A polar protein surface poses a chemical problem: its side chains are already well served by water, so a binder must replace the hydrogen bonds it displaces and accommodate the charges it covers. The target here, an HTH domain-containing protein from Perlabentimonas gracilis, offered such a surface, formed by helices and their connecting loops. The binder was an antibody Fv.

Target: MILKVKDQLETLHQQIENASTGTPAQLAQRLGVTARTVRNYISQLVKLGAPVEYSRSSQTYYYKHPVALRFTFEPLNTSAQETNGGGKSLSVSRIGGGV

Starting design: VH: QVQLQQPGTDLVKPGASVKLSCKASGYTFTDYRMHWVKQRPGQGLEWIGNIDPSDDNINQNEKFKNKATLTVDKSSSTAYMHLSSLTSEDSAVYYCAILTPPKDYWGQGTTLTVSS VL: DIVMTQSQKFMSTSVGDRVSVTCKASQNIDSHLAWYQQKPGQSPKALIYSASYRLSGVPDRFTGSGSGTDFTLTISDVQSEDLTEYFCEQNYSTVITFGGGTKLEIK

Backbone model:
Amino acid sequence: MILKVKDQLETLHQQIENASTGTPAQLAQRLGVTARTVRNYISQLVKLGAPVEYSRSSQTYYYKHPVALRFTFEPLNTSAQETNGGGKSLSVSRIGGGV
Amino acid sequence: QVQLQQPGTDLVKPGASVKLSCKASGYTFTDYRMHWVKQRPGQGLEWIGNIDPSDDNINQNEKFKNKATLTVDKSSSTAYMHLSSLTSEDSAVYYCAILTPPKDYWGQGTTLTVSS
Amino acid sequence: DIVMTQSQKFMSTSVGDRVSVTCKASQNIDSHLAWYQQKPGQSPKALIYSASYRLSGVPDRFTGSGSGTDFTLTISDVQSEDLTEYFCEQNYSTVITFGGGTKLEIK
């Protein structure tokens, strides 16, 4: 199977959600990726609207407020919009609702 | 398909050096760290270290600091481990691996025998 | 270095049983623990990462639990192919260490 960025982003999300990533170097080690790849992953989460921050005192990435990360297909409605109007914060506006 | 190809066996004399290879395919070589793991016959797993192929950054078990040297050749997508001053303690299977939760990929291992 | 201890080197069990393999870290490692399976003559295979998450394709009869220093891999409804060796591994530190291994044998 091809290594997928999606699977790694889900793993990264779990660690940020738990405030347990460690430093950027430790995180690269724990994900088995390069330092460049960690930077790219964090940048991708930020571009998706994730409230990612880094705490130097706790030596971890964390979210400023709770979010969910979802990679789902949603039915198109009769309008031209590709997304539900409630938000596009990683589709994170659906915390607890995506079963 | 992600594949890590390692030679099956190598036989060397005490005091010599050997360079073990791990040829990677099926993924972007410079995106993932390459790990090396030692396993003596009938014994457990021992992590040697890993290397970041993009900048040659190495994390390594201090036990192997003066025994093993990790390098990569990006043009051939090949990782190398050089083992020096070989003794019978170095007789083992040596694996290369990509450890990227929720996935892992392992070479089949090279069986190194150090014998006079 | 962080020492990972698997106090039982051998455990006897039967197909269909429930068995638990334990692993103790010499210091707090939060949940940065993985479990590996290794069959004779084969490369290791990761089963669990971050103490409790199954890798892709791992059967749900494998469950991981614990945090801090005490960790457990539980195998429910043991199958004949599960009668092999299991290692814990920490990656809390940039220096990775493995436990000594636990071999599951048929009773």
């Amino acid at each position: 199977m091809i290594l997928k960025v999606k699977d790694q982003l889900e793993t990264l999300h779990q660690q940020i959600e738990n405030a347990s990533t460690g430093t950027p170097a430790q995180l690269a080690q724990r994900l088995g990726v390069t330092a460049r790849t960690v930077r790219n992953y964090i940048s991708q989460l930020v571009k998706l609207g994730a409230p990612v921050e880094y705490s130097r005192s706790s030596q971890t990435y964390y979210y400023k407020h709770p979010v969910a990360l979802r990679f789902t297909f949603e039915p198109l409605n009769t309008s031209a919009q590709e997304t539900n109007g409630g938000g596009k914060s990683l589709s994170v506006s659906r915390i607890g609702g995506g079963v | 398909q992600v594949q890590l190809q390692q030679p099956g066996t190598d036989l060397v004399k005490p005091g010599a050096s050997v360079k073990l290879s791990c040829k990677a395919s099926g993924y972007t070589f410079t995106d993932y760290r390459m790990h090396w793991v030692k396993q003596r016959p009938g014994q457990g797993l021992e992590w040697i270290g890993n290397i970041d192929p993009s900048d040659d950054n190495i994390n390594q078990n201090e036990k192997f600091k003066n025994k093993a040297t990790l390098t990569v050749d990006k043009s051939s997508s090949t990782a190398y481990m050089h083992l020096s001053s070989l003794t019978s303690e170095d007789s083992a299977v040596y694996y290369c691996a990509i450890l990227t939760p929720p996935k892992d990929y392992w070479g089949q291992g090279t069986t190194l025998t150090v014998s006079s | 270095d962080i020492v990972m201890t698997q106090s039982q080197k051998f455990m006897s069990t039967s197909v269909g049983d429930r068995v638990s393999v334990t692993c103790k870290a010499s210091q707090n490692i939060d949940s940065h623990l993985a479990w590996y399976q290794q069959k004779p003559g084969q490369s290791p295979k990761a089963l669990i990462y971050s103490a409790s998450y199954r890798l892709s394709g791992v059967p749900d009869r494998f469950t991981g639990s614990g945090s801090g220093t005490d960790f457990t891999l539980t195998i429910s409804d043991v199958q004949s192919e599960d009668l092999t060796e299991y290692f814990c591994e920490q990656n809390y530190s940039t220096v990775i260490t493995f436990g000594g291994g636990t071999k599951l044998e048929i009773k």

All structures were modeled, and every verdict on binding was a prediction computed from the modeled interface rather than measured. Numbering runs sequentially along each chain. Binder residues are marked VH or VL, and unmarked residues belong to the target. Each round was compared with the working design, the best found up to then.

## Round 1: VL Ser93

VL p.Ser93Thr, in CDR-L3, left predicted binding essentially unchanged. The serine had grazed Gln29, and the threonine only brushed Gln26, Gln29 and Arg30. Nearby, VL Tyr92 gained a backbone hydrogen bond to Gln26 and VL Ile96 packed against Gln29, without evident benefit. Serine was retained.

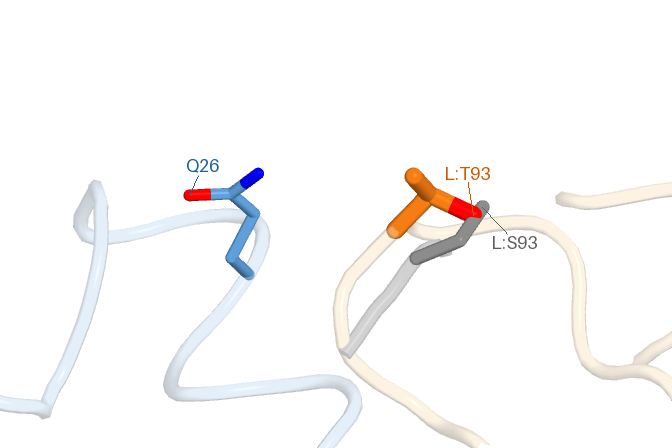
VL p.Ser93Thr beside Gln26, with the old side chain gray, the new one orange and target residues blue. Throughout, dashed lines are the polar contacts of just the one model drawn; a bond that most other predictions lack is treated as absent in the text.

## Round 2: VH Pro101

With VH p.Pro101Thr, in CDR-H3, predicted binding was reduced. The proline had packed against Leu31 while its backbone hydrogen-bonded to Gln8 and Thr11. The variant could not be placed reliably on the target. Proline restricts backbone rotation, so it may have held the loop in shape for these contacts, and it stayed.

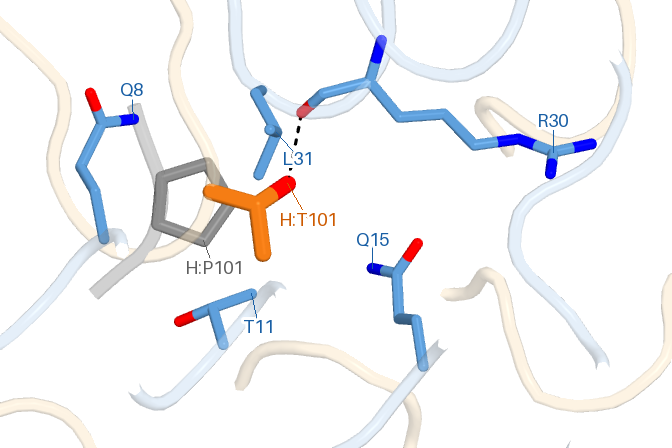
VH p.Pro101Thr with Gln8, Thr11, Gln15, Arg30 and Leu31.

## Round 3: VL Tyr49

The framework substitution VL p.Tyr49Ser greatly reduced predicted binding and was discarded. No dependable model of the complex emerged, although the tyrosine had only skimmed Thr11 and Gln14. Such light contact did not explain the loss; the ring perhaps supported neighboring loops.

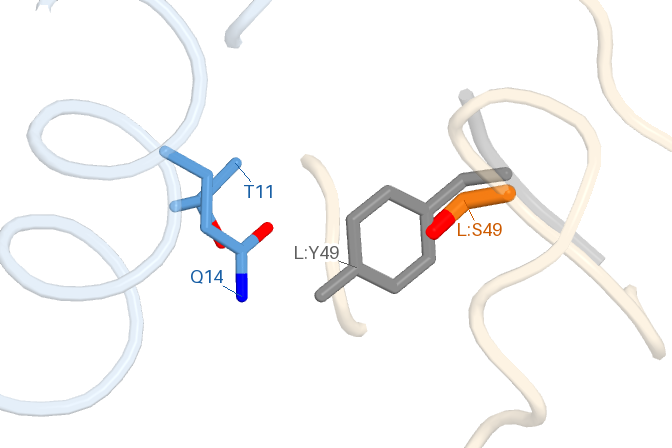
VL p.Tyr49Ser, overlaid on the earlier pose, near Thr11 and Gln14.

## Round 4: VH Asn59

VH p.Asn59Tyr, in CDR-H2, improved predicted binding and entered the working design. The asparagine had hydrogen-bonded to Gln29, whereas the tyrosine packed against it. VH Arg33 gained a hydrogen bond to the same glutamine, and VL Thr94 added packing. The broad ring probably helped enclose Gln29 while other groups satisfied its amide.

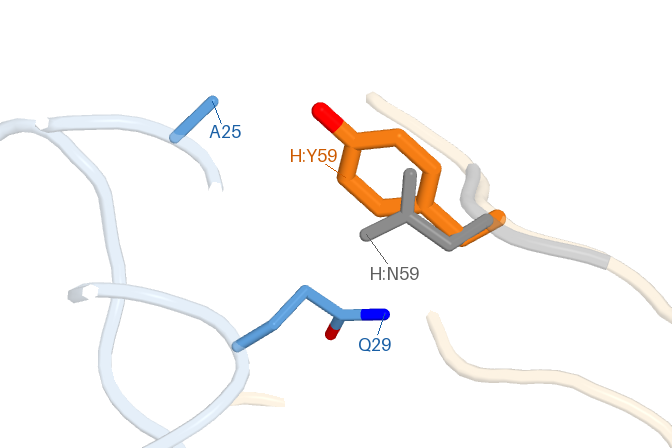
VH p.Asn59Tyr with Ala25 and Gln29.

## Round 5: VL Tyr92

After VL p.Tyr92Phe, in CDR-L3, predicted binding was about the same. Both residues hydrogen-bonded to Arg30 through their backbone, which suggested that the hydroxyl was dispensable. A backbone bond from VH Gly26 to Lys4 disappeared at no apparent cost. The working design kept tyrosine.

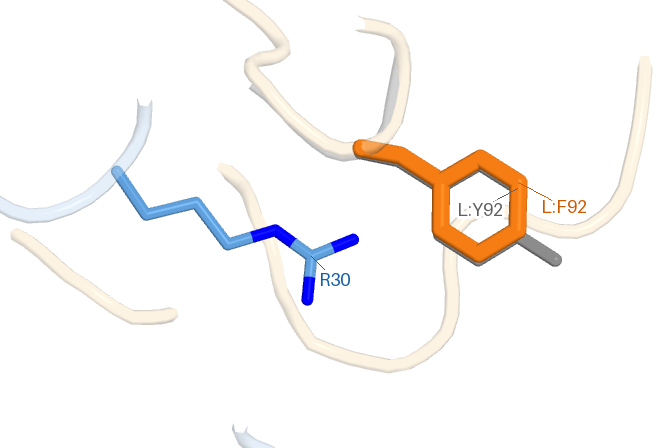
VL p.Tyr92Phe beside Arg30.

## Round 6: VH Asn50, Asp52 and Tyr59

Together, VH p.Asn50Ser, p.Asp52Leu and p.Tyr59Ser sharply reduced predicted binding and were rejected. In the original CDR-H2, VH Asn50 had hydrogen-bonded to Gln29, VH Tyr59 had packed against it, and VH Asp52 had rested on Thr34 while bonding to the Ala35 backbone. The variant's position was uncertain. Serines may have been too short to reach Gln29, and a leucine side chain cannot hydrogen-bond, but these effects were inseparable.

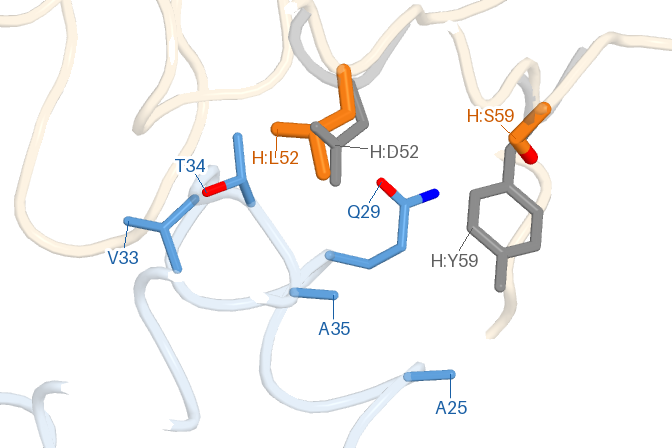
VH p.Asp52Leu and p.Tyr59Ser, overlaid on the earlier pose, with Gln29, Thr34 and Ala35.

## Round 7: VH Asp52 and Tyr59, VL Tyr92

VH p.Asp52Glu and p.Tyr59Arg, combined with VL p.Tyr92Ile, also greatly reduced predicted binding. The old residues had engaged Thr34, Ala35, Gln29 and Arg30, and no trustworthy pose showed what replaced those contacts. Glutamate preserved the charge but lengthened the reach, while the other two substitutions removed aromatic rings. Any could have been responsible, and none was kept.

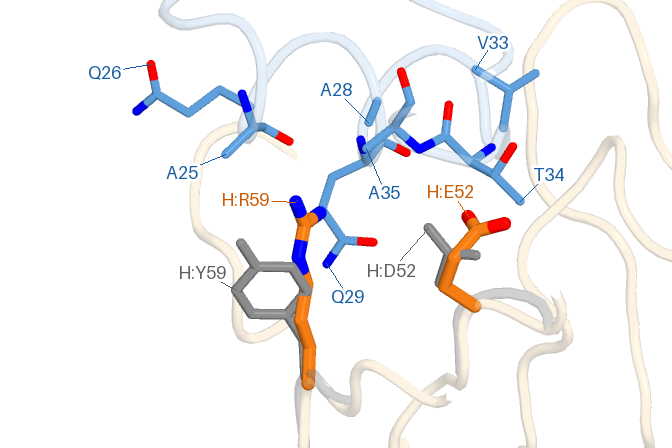
VH p.Asp52Glu and p.Tyr59Arg, overlaid on the earlier pose, with Gln29, Thr34 and Ala35.

## Round 8: VH Asn50

On its own, VH p.Asn50Leu steeply reduced predicted binding. Leucine, similar in size but nonpolar, lost the hydrogen bond to Gln29 and made no persistent target contact. VH Tyr59 also lost its packing there, and VH Arg33 exchanged its Gln29 bond for one to the Ala28 backbone, while packing against both residues. Asparagine appeared to organize the network around Gln29, and it remained.

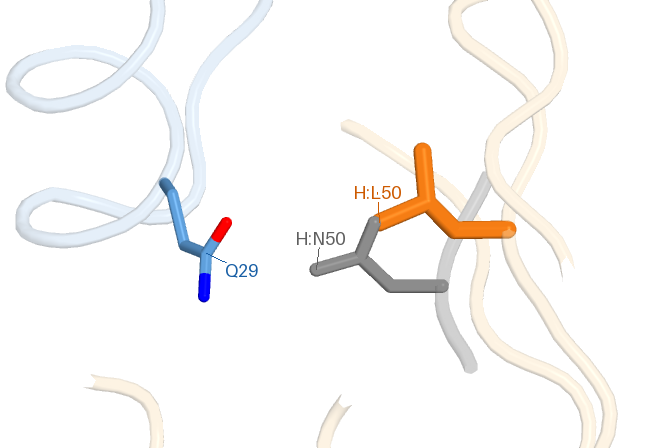
VH p.Asn50Leu beside Gln29.

## Round 9: VL Tyr92

VL p.Tyr92Val left predicted binding much reduced and was dropped. The backbone bond to Arg30 gave way to glancing contact with Gln26 and Arg30. Farther off, backbone bonds from VH Thr30 to Thr34 and VH Pro101 to Thr11 were among the losses, though VH Lys103 gained packing on Leu3. Since phenylalanine had been tolerated, an aromatic ring may have positioned this backbone in a way that the small, branched valine could not.

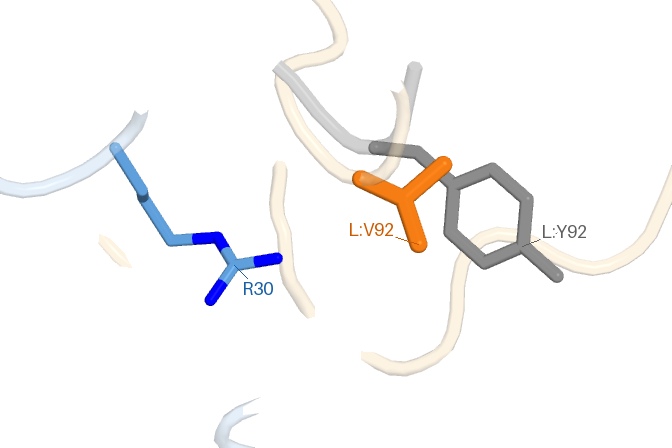
VL p.Tyr92Val beside Arg30.

## Round 10: VH Arg33, VL Ser50 and Asn91

When VH p.Arg33Lys accompanied VL p.Ser50Asn and p.Asn91Tyr, predicted binding was heavily reduced, and the complex could not be modeled with confidence. VH Arg33, in CDR-H1, had hydrogen-bonded to Gln29, paired backbones with Gly32 and packed against Gly32 and Val33. VL Asn91, in CDR-L3, had bonded to and packed against Arg30, while VL Ser50, in CDR-L2, had only grazed Gln15. Lysine lacks arginine's flat guanidinium group, and tyrosine might have crowded Arg30, but neither idea was tested alone. All three were discarded.

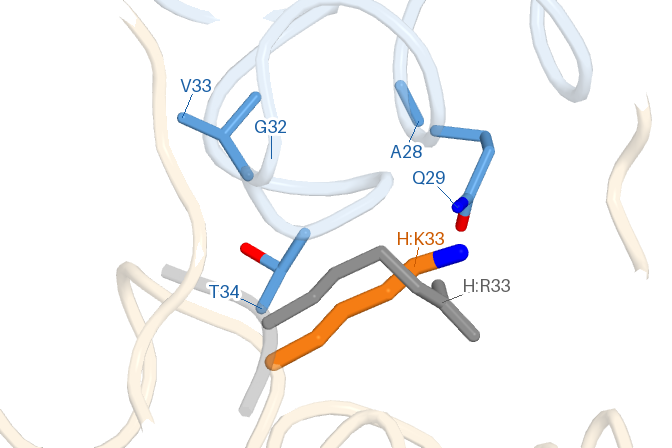
VH p.Arg33Lys with Gln29, Gly32 and Val33.

## Round 11: VH Pro102

VH p.Pro102Ser, in CDR-H3, reduced predicted binding and was not adopted. Serine still packed against Asp7, but neighboring VH Pro101 lost its backbone bonds to Gln8 and Thr11, despite new loop packing on Thr11 and Leu31. This second proline, too, probably served to shape the loop.

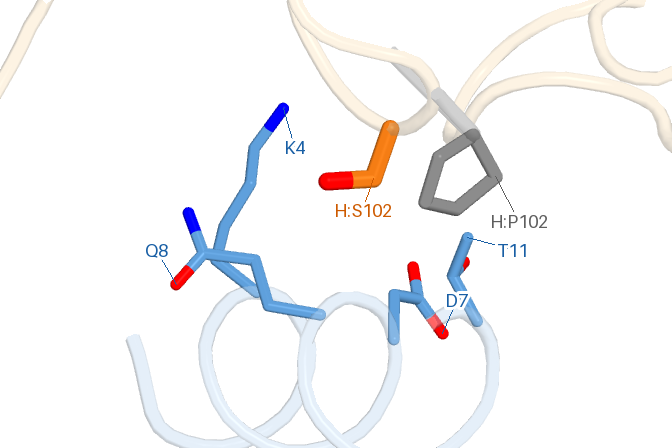
VH p.Pro102Ser with Lys4, Asp7, Gln8 and Thr11.

## Round 12: VH Ser54

With VH p.Ser54Glu, in CDR-H2, predicted binding was improved, and the variant became the working design. Serine had scarcely reached Thr34. The longer glutamate packed against both Thr34 and Arg36, and VH Pro53 also settled against Thr34. A negative charge near Arg36 plausibly helped, although no new salt bridge appeared.

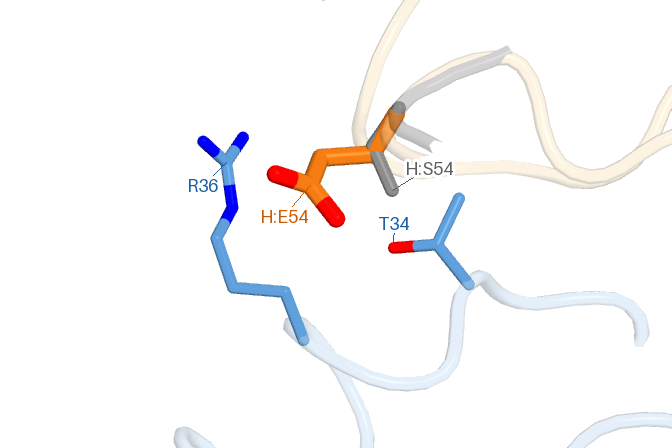
VH p.Ser54Glu with Thr34 and Arg36.

## Round 13: VH Thr28, Asp31 and Tyr32

The CDR-H1 substitutions VH p.Thr28Tyr, p.Asp31Thr and p.Tyr32Asn jointly reduced predicted binding and were set aside. The new tyrosine reached Met1, and the asparagine traded packing on Val33 for a bond to the Gly32 backbone. The new threonine preserved backbone bonds to Thr34 and Thr37 but lost the salt bridge to Arg36, and VH Thr30 also lost its bond to that arginine. Releasing Arg36 was a plausible cause, though it was not isolated.

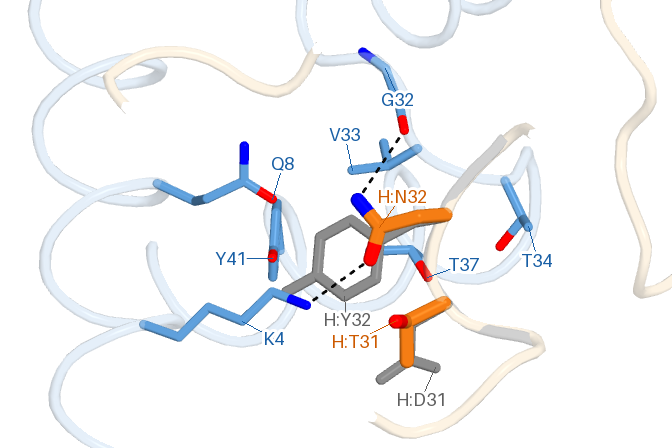
VH p.Asp31Thr and p.Tyr32Asn with Gly32, Val33, Thr34 and Thr37.

## Round 14: VH Tyr32 and Leu99, VL Tyr53

VH p.Tyr32His and p.Leu99Ile, with VL p.Tyr53Phe, greatly reduced predicted binding and were rejected. VH Tyr32 had packed against Val33, VH Leu99 in CDR-H3 had brushed Leu31 and Gly32, and VL Tyr53 in CDR-L2 had packed against Gln14. Each substitution looked conservative, yet the combination yielded no reliable pose, so the cause remained unresolved.

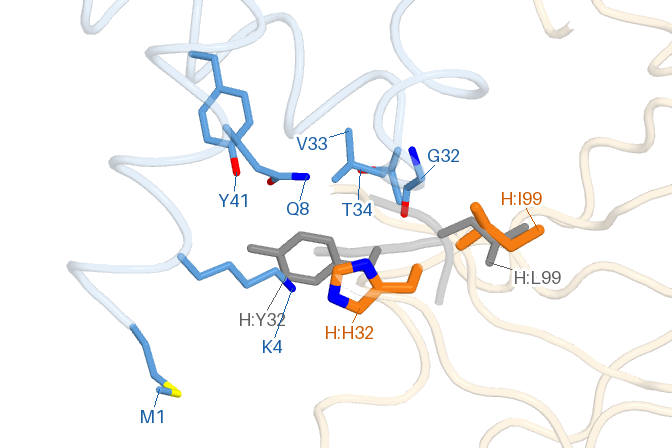
VH p.Tyr32His and p.Leu99Ile with Gly32, Val33 and surrounding target residues.

## Round 15: VH Lys103, VL Ser56 and Asn91

VH p.Lys103Ser, together with VL p.Ser56Arg and p.Asn91Arg, improved predicted binding, and all three were kept. The CDR-H3 lysine, initially salt-bridged to Asp7, by now hardly touched it, and serine made no lasting contact. VL Arg56 in CDR-L2 formed a salt bridge to Asp7 from a previously unengaged position, despite the like charge of nearby Lys6. VL Arg91 maintained the asparagine's contacts with Arg30 and added hydrogen bonds to the Gln29 and Arg30 backbone. VH Arg33 gained packing on Gln29, while VH Pro101 lost its Thr11 bond. Both new arginines plausibly contributed, but the gain belonged to the set.

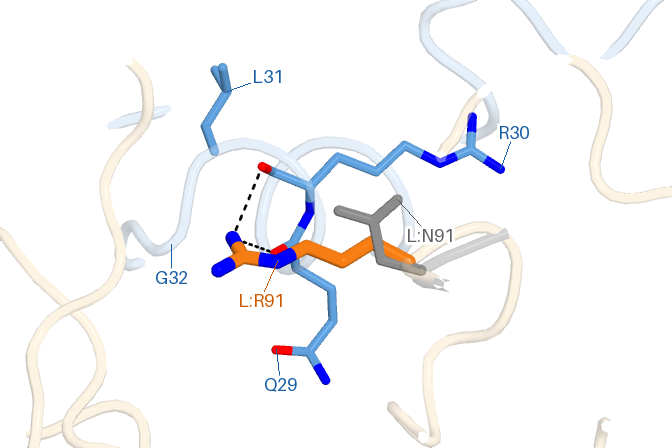
VL p.Asn91Arg with Gln29, Arg30, Leu31 and Gly32.

## What the predictions favored

The best design carried VH p.Ser54Glu, p.Asn59Tyr and p.Lys103Ser with VL p.Ser56Arg and p.Asn91Arg. Its interface was modeled with confidence, and its predicted binding was greatly improved over the start.

Final design: VH: QVQLQQPGTDLVKPGASVKLSCKASGYTFTDYRMHWVKQRPGQGLEWIGNIDPEDDNIYQNEKFKNKATLTVDKSSSTAYMHLSSLTSEDSAVYYCAILTPPSDYWGQGTTLTVSS VL: DIVMTQSQKFMSTSVGDRVSVTCKASQNIDSHLAWYQQKPGQSPKALIYSASYRLRGVPDRFTGSGSGTDFTLTISDVQSEDLTEYFCEQRYSTVITFGGGTKLEIK

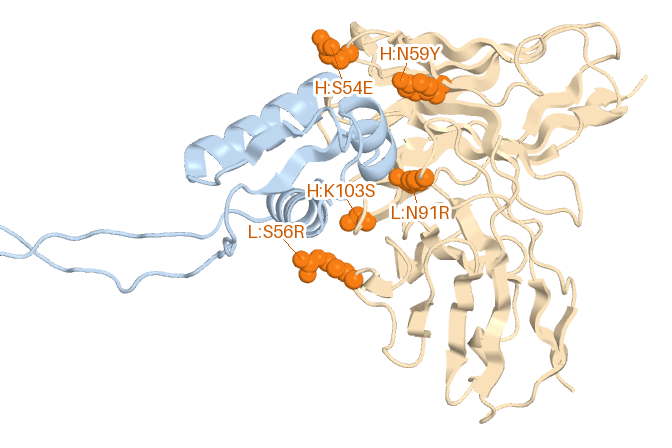
The final complex, with the target pale blue, the binder pale orange and side chains that differ from the start as orange spheres.

The target stretch from Gln29 to Thr37 carried most of the interface. Around Gln29, the predictions favored hydrogen-bonding partners, VH Asn50 and Arg33, beside an aromatic ring at VH position 59. Arg30 was held by VL His32, VL Arg91 and the backbone of VL position 92, where tyrosine or phenylalanine served. Val33 lay against VH Tyr32, while Thr34 and Arg36 suited the acidic group of VH Asp31, Asp52 and Glu54. On the helix bearing Asp7 and Gln8, the favored design placed two CDR-H3 prolines and a salt bridge from VL Arg56.

The predictions argued against a nonpolar replacement for VH Asn50, a small branched residue at VL position 92, exchanging either proline for a small polar residue and, less certainly, removing the acid that paired with Arg36. They also favored keeping VL Tyr49, even though it made little direct contact with the target.